Student: The binder covers a patch of helix, strand and neighbouring loops on an [RNA-polymerase]-subunit kinase from the grass family, Poaceae.

The target sequence is: MPTAIRKRPAAGQEPRVHGGKKPRYAFGSITDYEKLEVLGEGTYGEVFKARDRRTGKKVAVKWVRGNGAGGHGPPDISAITREAGCLGACRGHESIIEILDVATDAETGDVFLVMELVADGRTLRESLWRPVSEDVTRVMMEQLLDAAKKIHGAGIIHRDFKPENVMVGFFGGLKVGDFGSAIRAKPARVPYEECCVGTLIYTSPEQLEGNRY

The starting minibinder, 69 residues long, is: MSLLEQALEEASEMGLDENKDAIREIDGEKSIKTEEELEELIERYSDKPNNEAGYWFLKVVFAVLRRQR

Folding the sequences together gives this model.
């Protein structure tokens, strides 16, 4: 016999009890994340590896630098909105980094994008320090082109599609990130193969391996 | 331009309909929802992953409102 269970209110049926603060900060507070190590820096700010304190899982966290000297000004909200929105629109693709959370530091007002951590956090640029075969190159290009199709299908042009913005998984799977330069797609455009894949395809074996001798 | 207006303008320019959930419109006049209203929206959508276009944008708006406190 089922016992009476306190009904959870549906929207509009029972007023929400306002008897104290809800733990909403647990989903959007940077204190839920333990910083482990810096993965990279740029004009955008900083990306670091962190541990989600609630699950124990590791994530990548991007701090978006403010516009003032030394990053002290207000956060670049346009860049944050663009990146979070683009990542959100592209969710569910195996070759595109997934956004997990938007978190804040309540003391500083800083805003952070929390994203999946791909393997050890290394980029394709960092992984191209030695030559790869034509077959491996083809598989990589196929993944990048499939990601570009998803991005284009969402009405987005990434505009910064380069090895530094592609993460490499443990088994060589690629994931595209960094939508900070993205724009809304317009009728006139450059084929993705020429602006992004062409750089990777036309890289000589010497460039891929540094300098072969 | 306020941080919230910047976020709304960027979402609109990107063609991401996420900004619509952050806006109240009364008699043709648009205003930004309050922090409490946004928290309620985010909570309601937390059980509907990826089927609410504005979810991630709402989290950005929420973050901006908390900064302004």
């Amino acid at each position: 016999m089922p016992t009476a269970i306190r009904k959870r209110p549906a929207a509009g049926q029972e007023p929400r009890v306002h008897g104290g603060k809800k733990p909403r900060y647990a989903f959007g507070s940077i204190t839920d994340y333990e910083k482990l190590e810096v993965l990279g820096e740029g004009t955008y700010g900083e990306v670091f590896k962190a541990r989600d304190r609630r699950t124990g899982k590791k994530v990548a966290v991007k701090w978006v630098r403010g516009n003032g000297a030394g990053g002290h000004g207000p956060p670049d909200i346009s860049a944050i909105t663009r990146e979070a929105g683009c990542l959100g629109a592209c969710r569910g693709h195996e070759s595109i980094i997934e956004i997990l959370d938007v978190a804040t530091d309540a003391e500083t007002g800083d805003v952070f994008l929390v994203m999946e951590l791909v393997a050890d956090g290394r980029t394709l640029r960092e992984s191209l320090w030695r030559p790869v075969s034509e077959d491996v190159t083809r598989v990589m290009m196929e993944q990048l082109l499939d990601a570009a199709k998803k991005i284009h299908g969402a009405g987005i042009i990434h505009r910064d599609f380069k090895p530094e913005n592609v993460m490499v998984g443990f088994f060589g799977g690629l994931k595209v990130g960094d939508f900070g330069s993205a724009i809304r797609a317009k009728p006139a455009r450059v084929p993705y193969e020429e602006c992004c894949v062409g750089t990777l395809i036309y890289t000589s074996p010497e460039q891929l391996e540094g300098n072969r001798y | 331009m306020s941080l919230l207006e910047q976020a709304l303008e960027e979402a609109s320019e990107m063609g991401l309909d996420e900004n619509k959930d952050a806006i109240r419109e009364i008699d043709g006049e648009k205003s930004i929802k309050t922090e409490e209203e946004l928290e309620e929206l985010i909570e309601r959508y937390s059980d509907k992953p990826n089927n609410e276009a504005g979810y991630w944008f709402l989290k950005v708006v929420f973050a901006v409102l908390r900064r302004q406190r």

How do they meet?

Tutor: All structures and outcomes here are model predictions, untested by experiment. The binder's helix 4 lays W56, F57, V60, A63 and V64 across the patch, while its K59 forms a salt bridge with target D101. From helix 1, E10 and M14 meet target R82.

Student: In the first trial, could A63L+R66Y cost the binder some of its grip?

Tutor: Yes, the predicted grip loosens, so the starting design stays. In helix 4, A63 rests against target V111, while R66 has no regular partner. Leucine may crowd a space suited to alanine, but the variant cannot be placed reliably and either substitution could be responsible.

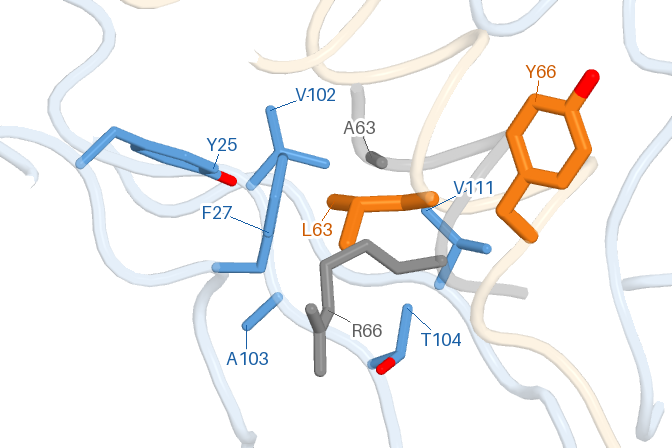
A63L+R66Y near target F27, T104 and V111, with old side chains gray, new ones orange and target residues blue. The close-ups each come from a single predicted structure, whose polar contacts are dashed; only those that persist from model to model count as bonds in the text.

Student: Would E10Q strengthen the binder's hold?

Tutor: No, predicted binding stays roughly where it was, and E10 is retained. It touches target S78 and T81 and pairs with R82. Glutamine lacks the charge, suggesting that this salt bridge contributes little, although its own contacts are uncertain.

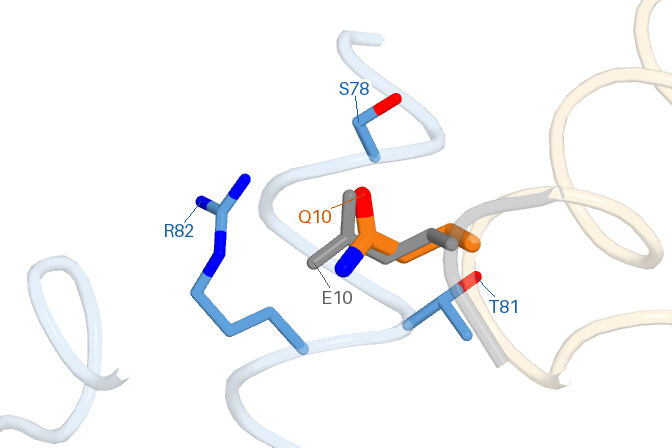
E10Q beside target S78, T81 and R82.

Student: Does the E10M+E40A variant lose affinity?

Tutor: No, computed affinity is about preserved, and the starting design stands. Methionine also cannot form the bridge to target R82, and E40 in helix 3 has no lasting contact to lose. How this variant sits is unclear.

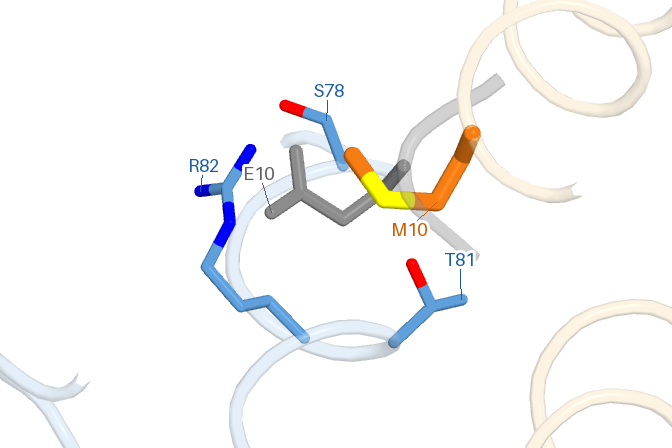
E10M beside target S78, T81 and R82.

Student: Is binding up, down or flat after W56F?

Tutor: Up, by prediction, making this the best design so far. Tryptophan spans target G88, R91 and I99 through V102. Phenylalanine keeps R91, I99 and L100 and adds A84, so the smaller ring may fit better between the target's helix and strand.

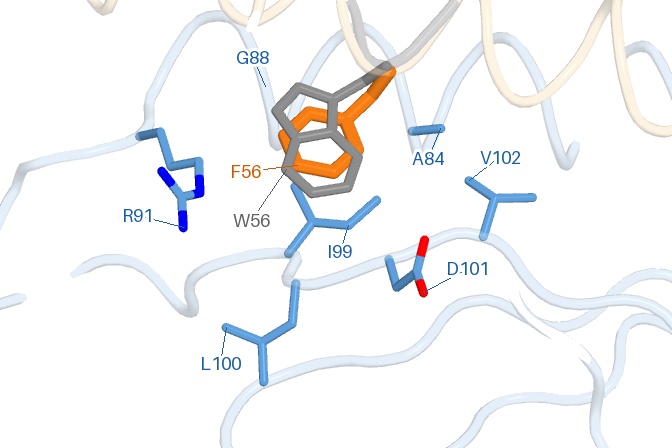
W56F among target A84, R91, I99 and L100.

Student: Could A7Y+F56V weaken the grip?

Tutor: Yes, the modelled grip loosens greatly, and the pair is dropped. In helix 1, A7 only grazes target I77 and T81, where tyrosine may be too bulky. Valine may underfill the site that binder F56 occupies. No dependable structure separates these explanations.

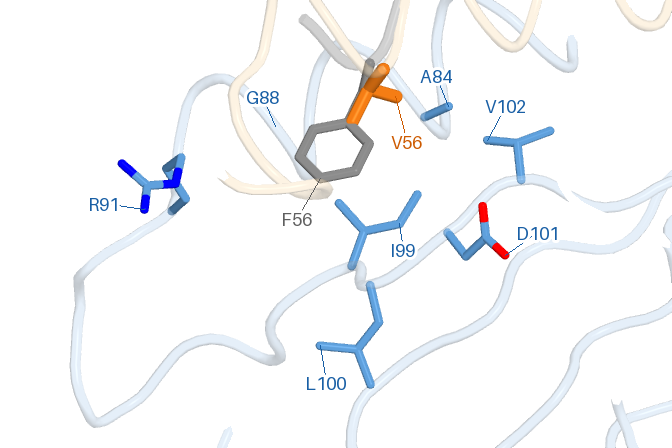
F56V among target A84, R91, I99 and L100.

Student: Would E39K+I42V+E52Q+F62Y strengthen binding?

Tutor: No, it sharply weakens the predicted grip and is discarded. Beforehand, binder F62 lies against target F27, E39 brushes target R24 and Y25, and I42 and E52 lack steady contacts. A hydroxyl at 62 might disturb the ring packing, but the new arrangement is uncertain and the cause unresolved.

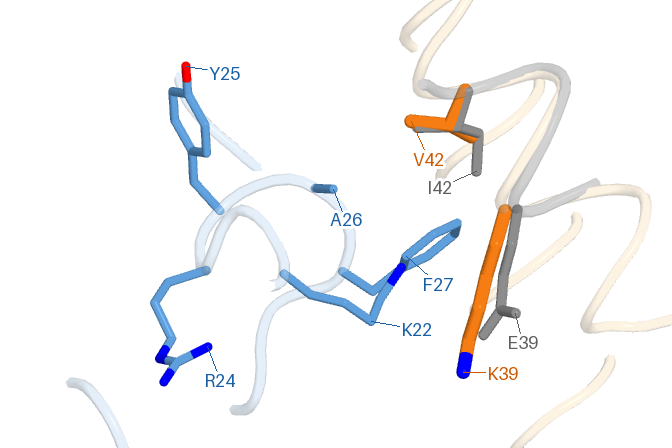
E39K+I42V near target R24, Y25 and F27.

Student: Does F56K+R67T lose affinity?

Tutor: Yes, much of the expected affinity is lost, so neither is kept. Lysine puts a charge where the ring meets target I99 and L100. Threonine may not reach the backbone of target T108 and G109, to which binder R67 hydrogen-bonds. Both are inferences, since the variant has no trustworthy placement.

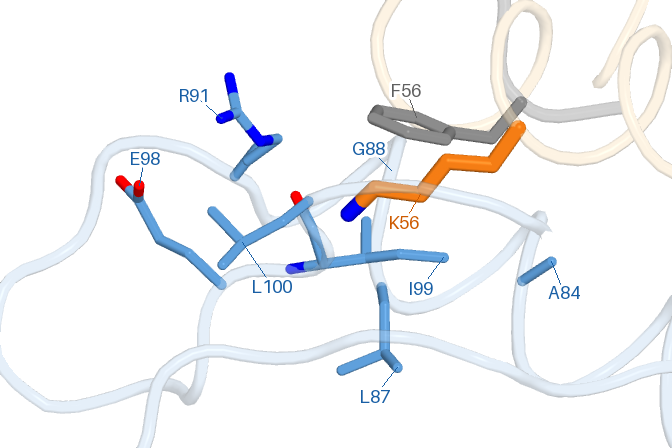
F56K, laid onto the earlier design's pose, near target A84, R91, I99 and L100.

Student: Up, down or flat after E10K+E13K+I42V+R67N?

Tutor: Far down in predicted binding, and the set is rejected. Binder E10 pairs with target R82 and E13 skims target R184, so lysines could be repelled there. R67N may also forfeit backbone hydrogen bonds, while I42 has no stable contact. The new contacts cannot be established.

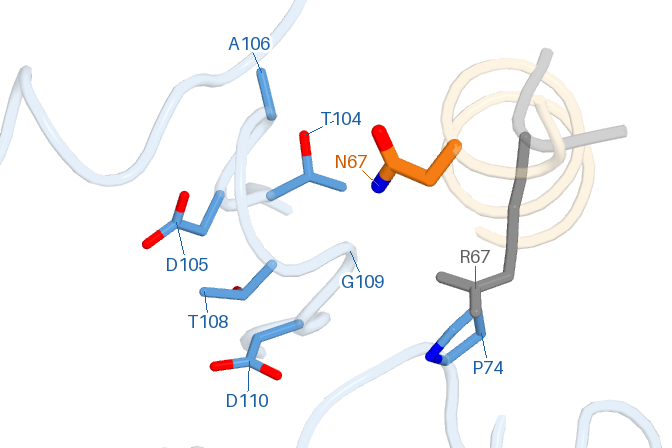
R67N near target P74, T108 and G109.

Student: Could M14F cost some grip?

Tutor: Yes, the computed grip loosens, and M14 stays. Methionine touches target R82, A182 and I183. Phenylalanine meets R82, C86, I156 and R184, with a backbone hydrogen bond to R184, but binder L16 loses target G85. The rigid ring may gain its contacts at the expense of neighbouring packing.

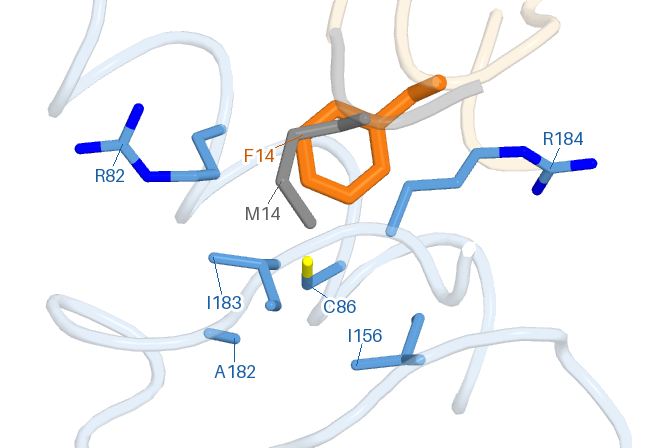
M14F among target R82, C86, I156 and R184.

Student: Would M14V+F57Y tighten the hold?

Tutor: No, the predicted hold is far weaker, and both are set aside. Valine is shorter than methionine and less suited to a helix, while tyrosine adds a hydroxyl where binder F57 meets target T81. Either might hurt, but the variant's position is unresolved.

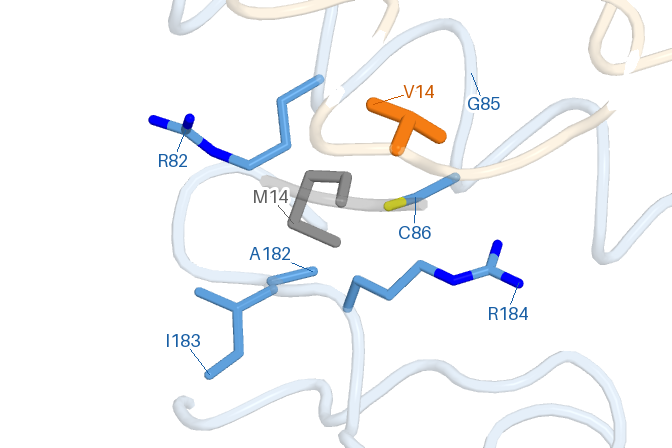
M14V near target R82, A182 and I183.

Student: Does the E18D+E29D variant lose affinity?

Tutor: No, it gains a great deal of predicted affinity and becomes the best design so far. Neither loop position steadily touches the target, before or after. The binder shifts: M14 trades target I183 for G85 and C86, E35 gains target F27, E10 loses target T81, and L16 loses target G85. Shorter side chains may reshape the loops, but direct contacts do not explain the gain.

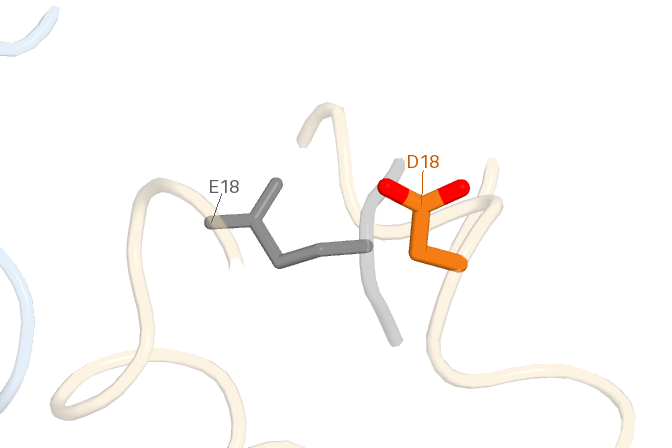
E18D, with no target residue close enough to draw.

Student: Which way does binding go after E36V+R69S?

Tutor: It is about flat in the prediction, so neither is adopted. In helix 3, E36 touches target R16 and valine does not; the terminal position 69 stays free. As the binder shifts, E39 loses a salt bridge to target R8 and R67 leaves target P74, suggesting that these contacts are dispensable.

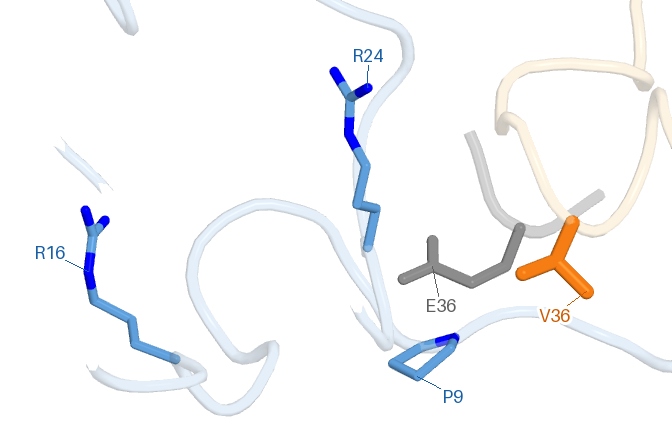
E36V near target P9, R16 and R24.

Student: Could E10Q+E40K+V60A+R67S loosen the grip?

Tutor: No, the modelled grip tightens, giving a new best design so far. Binder Q10 keeps target S78 and R82 without the salt bridge. A60 keeps target I80 and T81 but gives up A84 and V102. At 67, the hydrogen bond moves from the backbone of target A106 to G109. Position 40 remains unengaged, and binder E39 loses target R8. Smaller side chains may let helix 4 settle differently, consistent with a shift in pose, but no single substitution earns the credit.

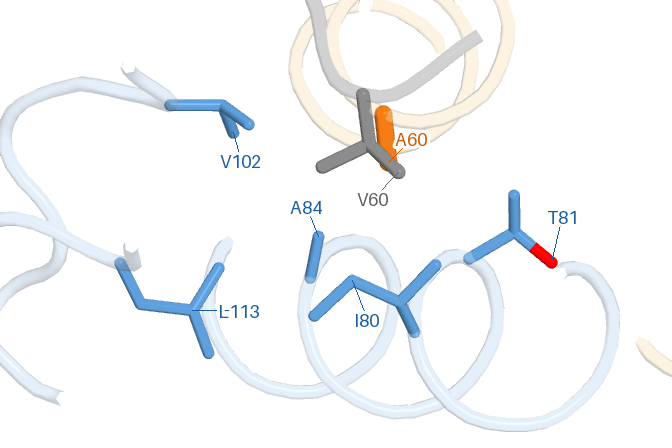
V60A among target I80, T81, A84 and V102.

Student: Would N19I+E39K strengthen the grip?

Tutor: Yes, it strengthens predicted binding, and both carry forward. Loop position 19 has no regular partner either way, and lysine gives up the glancing contact of E39 with target R16. Elsewhere, binder M14 and K33 gain backbone hydrogen bonds to target R184 and A26, respectively, and T34 meets target P23, while S67 leaves target P74. The benefit appears indirect.

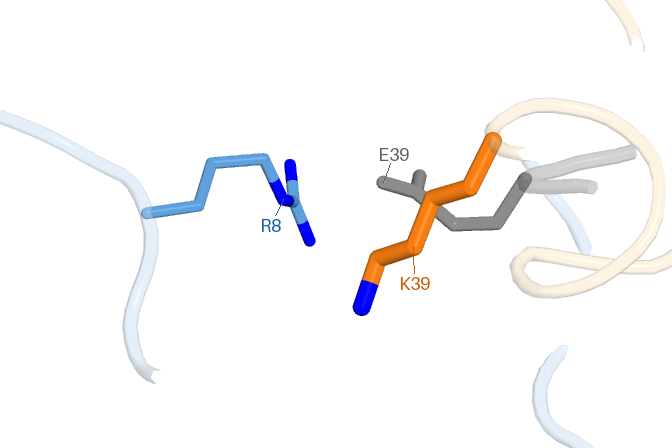
E39K near target R8, with the old binder laid onto the new pose.

Student: Does F57T+F62Y lose affinity?

Tutor: Yes, computed affinity falls steeply, so both phenylalanines stay. Binder F57 rests on target T81, whereas threonine only skims T81 and G85. Y62 keeps target F27 but loses A26, and binder K33 and T34 release target P23, Y25 and A26. Both rings plausibly support the interface, though this trial cannot divide the blame.

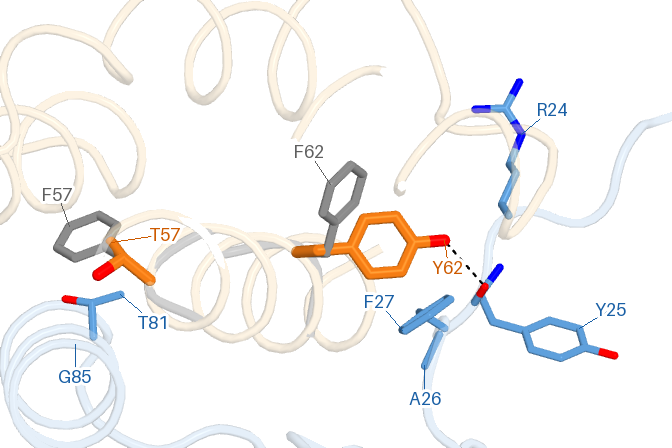
F57T+F62Y near target A26, F27, T81 and G85.

Student: Up, down or flat after Q10S+T34Y+V64N+S67H?

Tutor: Predicted binding is down, and the set is not kept. Binder S10, N64 and H67 form hydrogen bonds to target T81, the P75 backbone and T104, respectively. However, position 10 loses target S78 and R82, 34 loses P23, and 64 loses P74. Binder L3 also leaves target I77, and K33 leaves target Y25 and A26. The new bonds apparently fail to repay those losses.

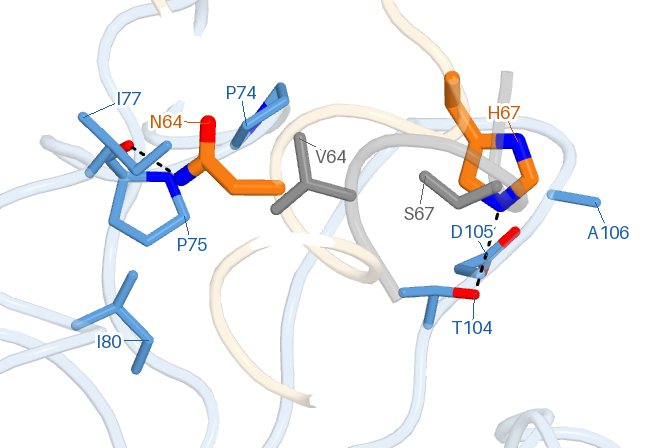
V64N+S67H near target P75, I77, I80 and T104.

Student: Which design is best overall?

Tutor: The one carrying E10Q+E18D+N19I+E29D+E39K+E40K+W56F+V60A+R67S. Its interface is confidently modelled, and it is predicted to bind far better than the start.

Its sequence is: MSLLEQALEQASEMGLDDIKDAIREIDGDKSIKTEEELKKLIERYSDKPNNEAGYFFLKAVFAVLRSQR

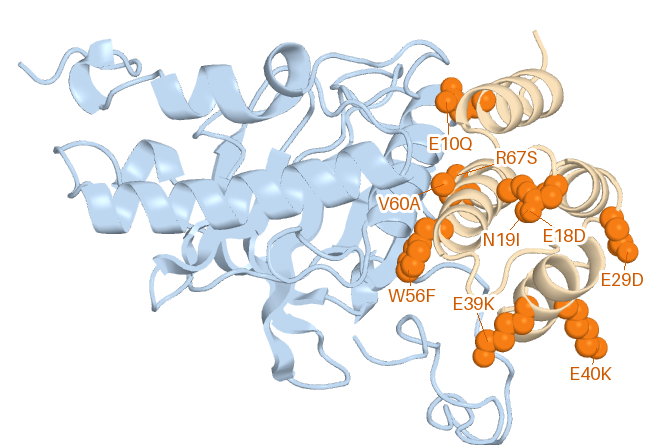
The final complex, with the target pale blue, the binder pale orange and side chains that differ from the start as orange spheres.

Student: What does this target want from a binder?

Tutor: The predictions favor a largely hydrophobic face on helix 4. The clearest case is phenylalanine at 56, against target A84, G88, R91, I99 and L100. Support is less direct for binder F57 on target T81, F62 on target A26 and F27, V64 on target P74 and I77, and small residues at 60, 63 and 67. Alongside, binder E52 and K59 pair with target R91 and D101.

On helix 1, they favor flexible methionine over phenylalanine at 14, while position 10 needs no negative charge. Binder K33 and E35 bond backbone to backbone with target A26 and R24. Aspartates at 18 and 29 are favored as a pair despite lacking steady target contacts.

The predictions caution against valine or lysine at 56, replacing the phenylalanines at 57 and 62, enlarging A7 or A63, and placing lysines opposite target R82 and R184, though each of those warnings comes from combined substitutions. They also disfavor adding hydrogen bonds at the expense of existing packing.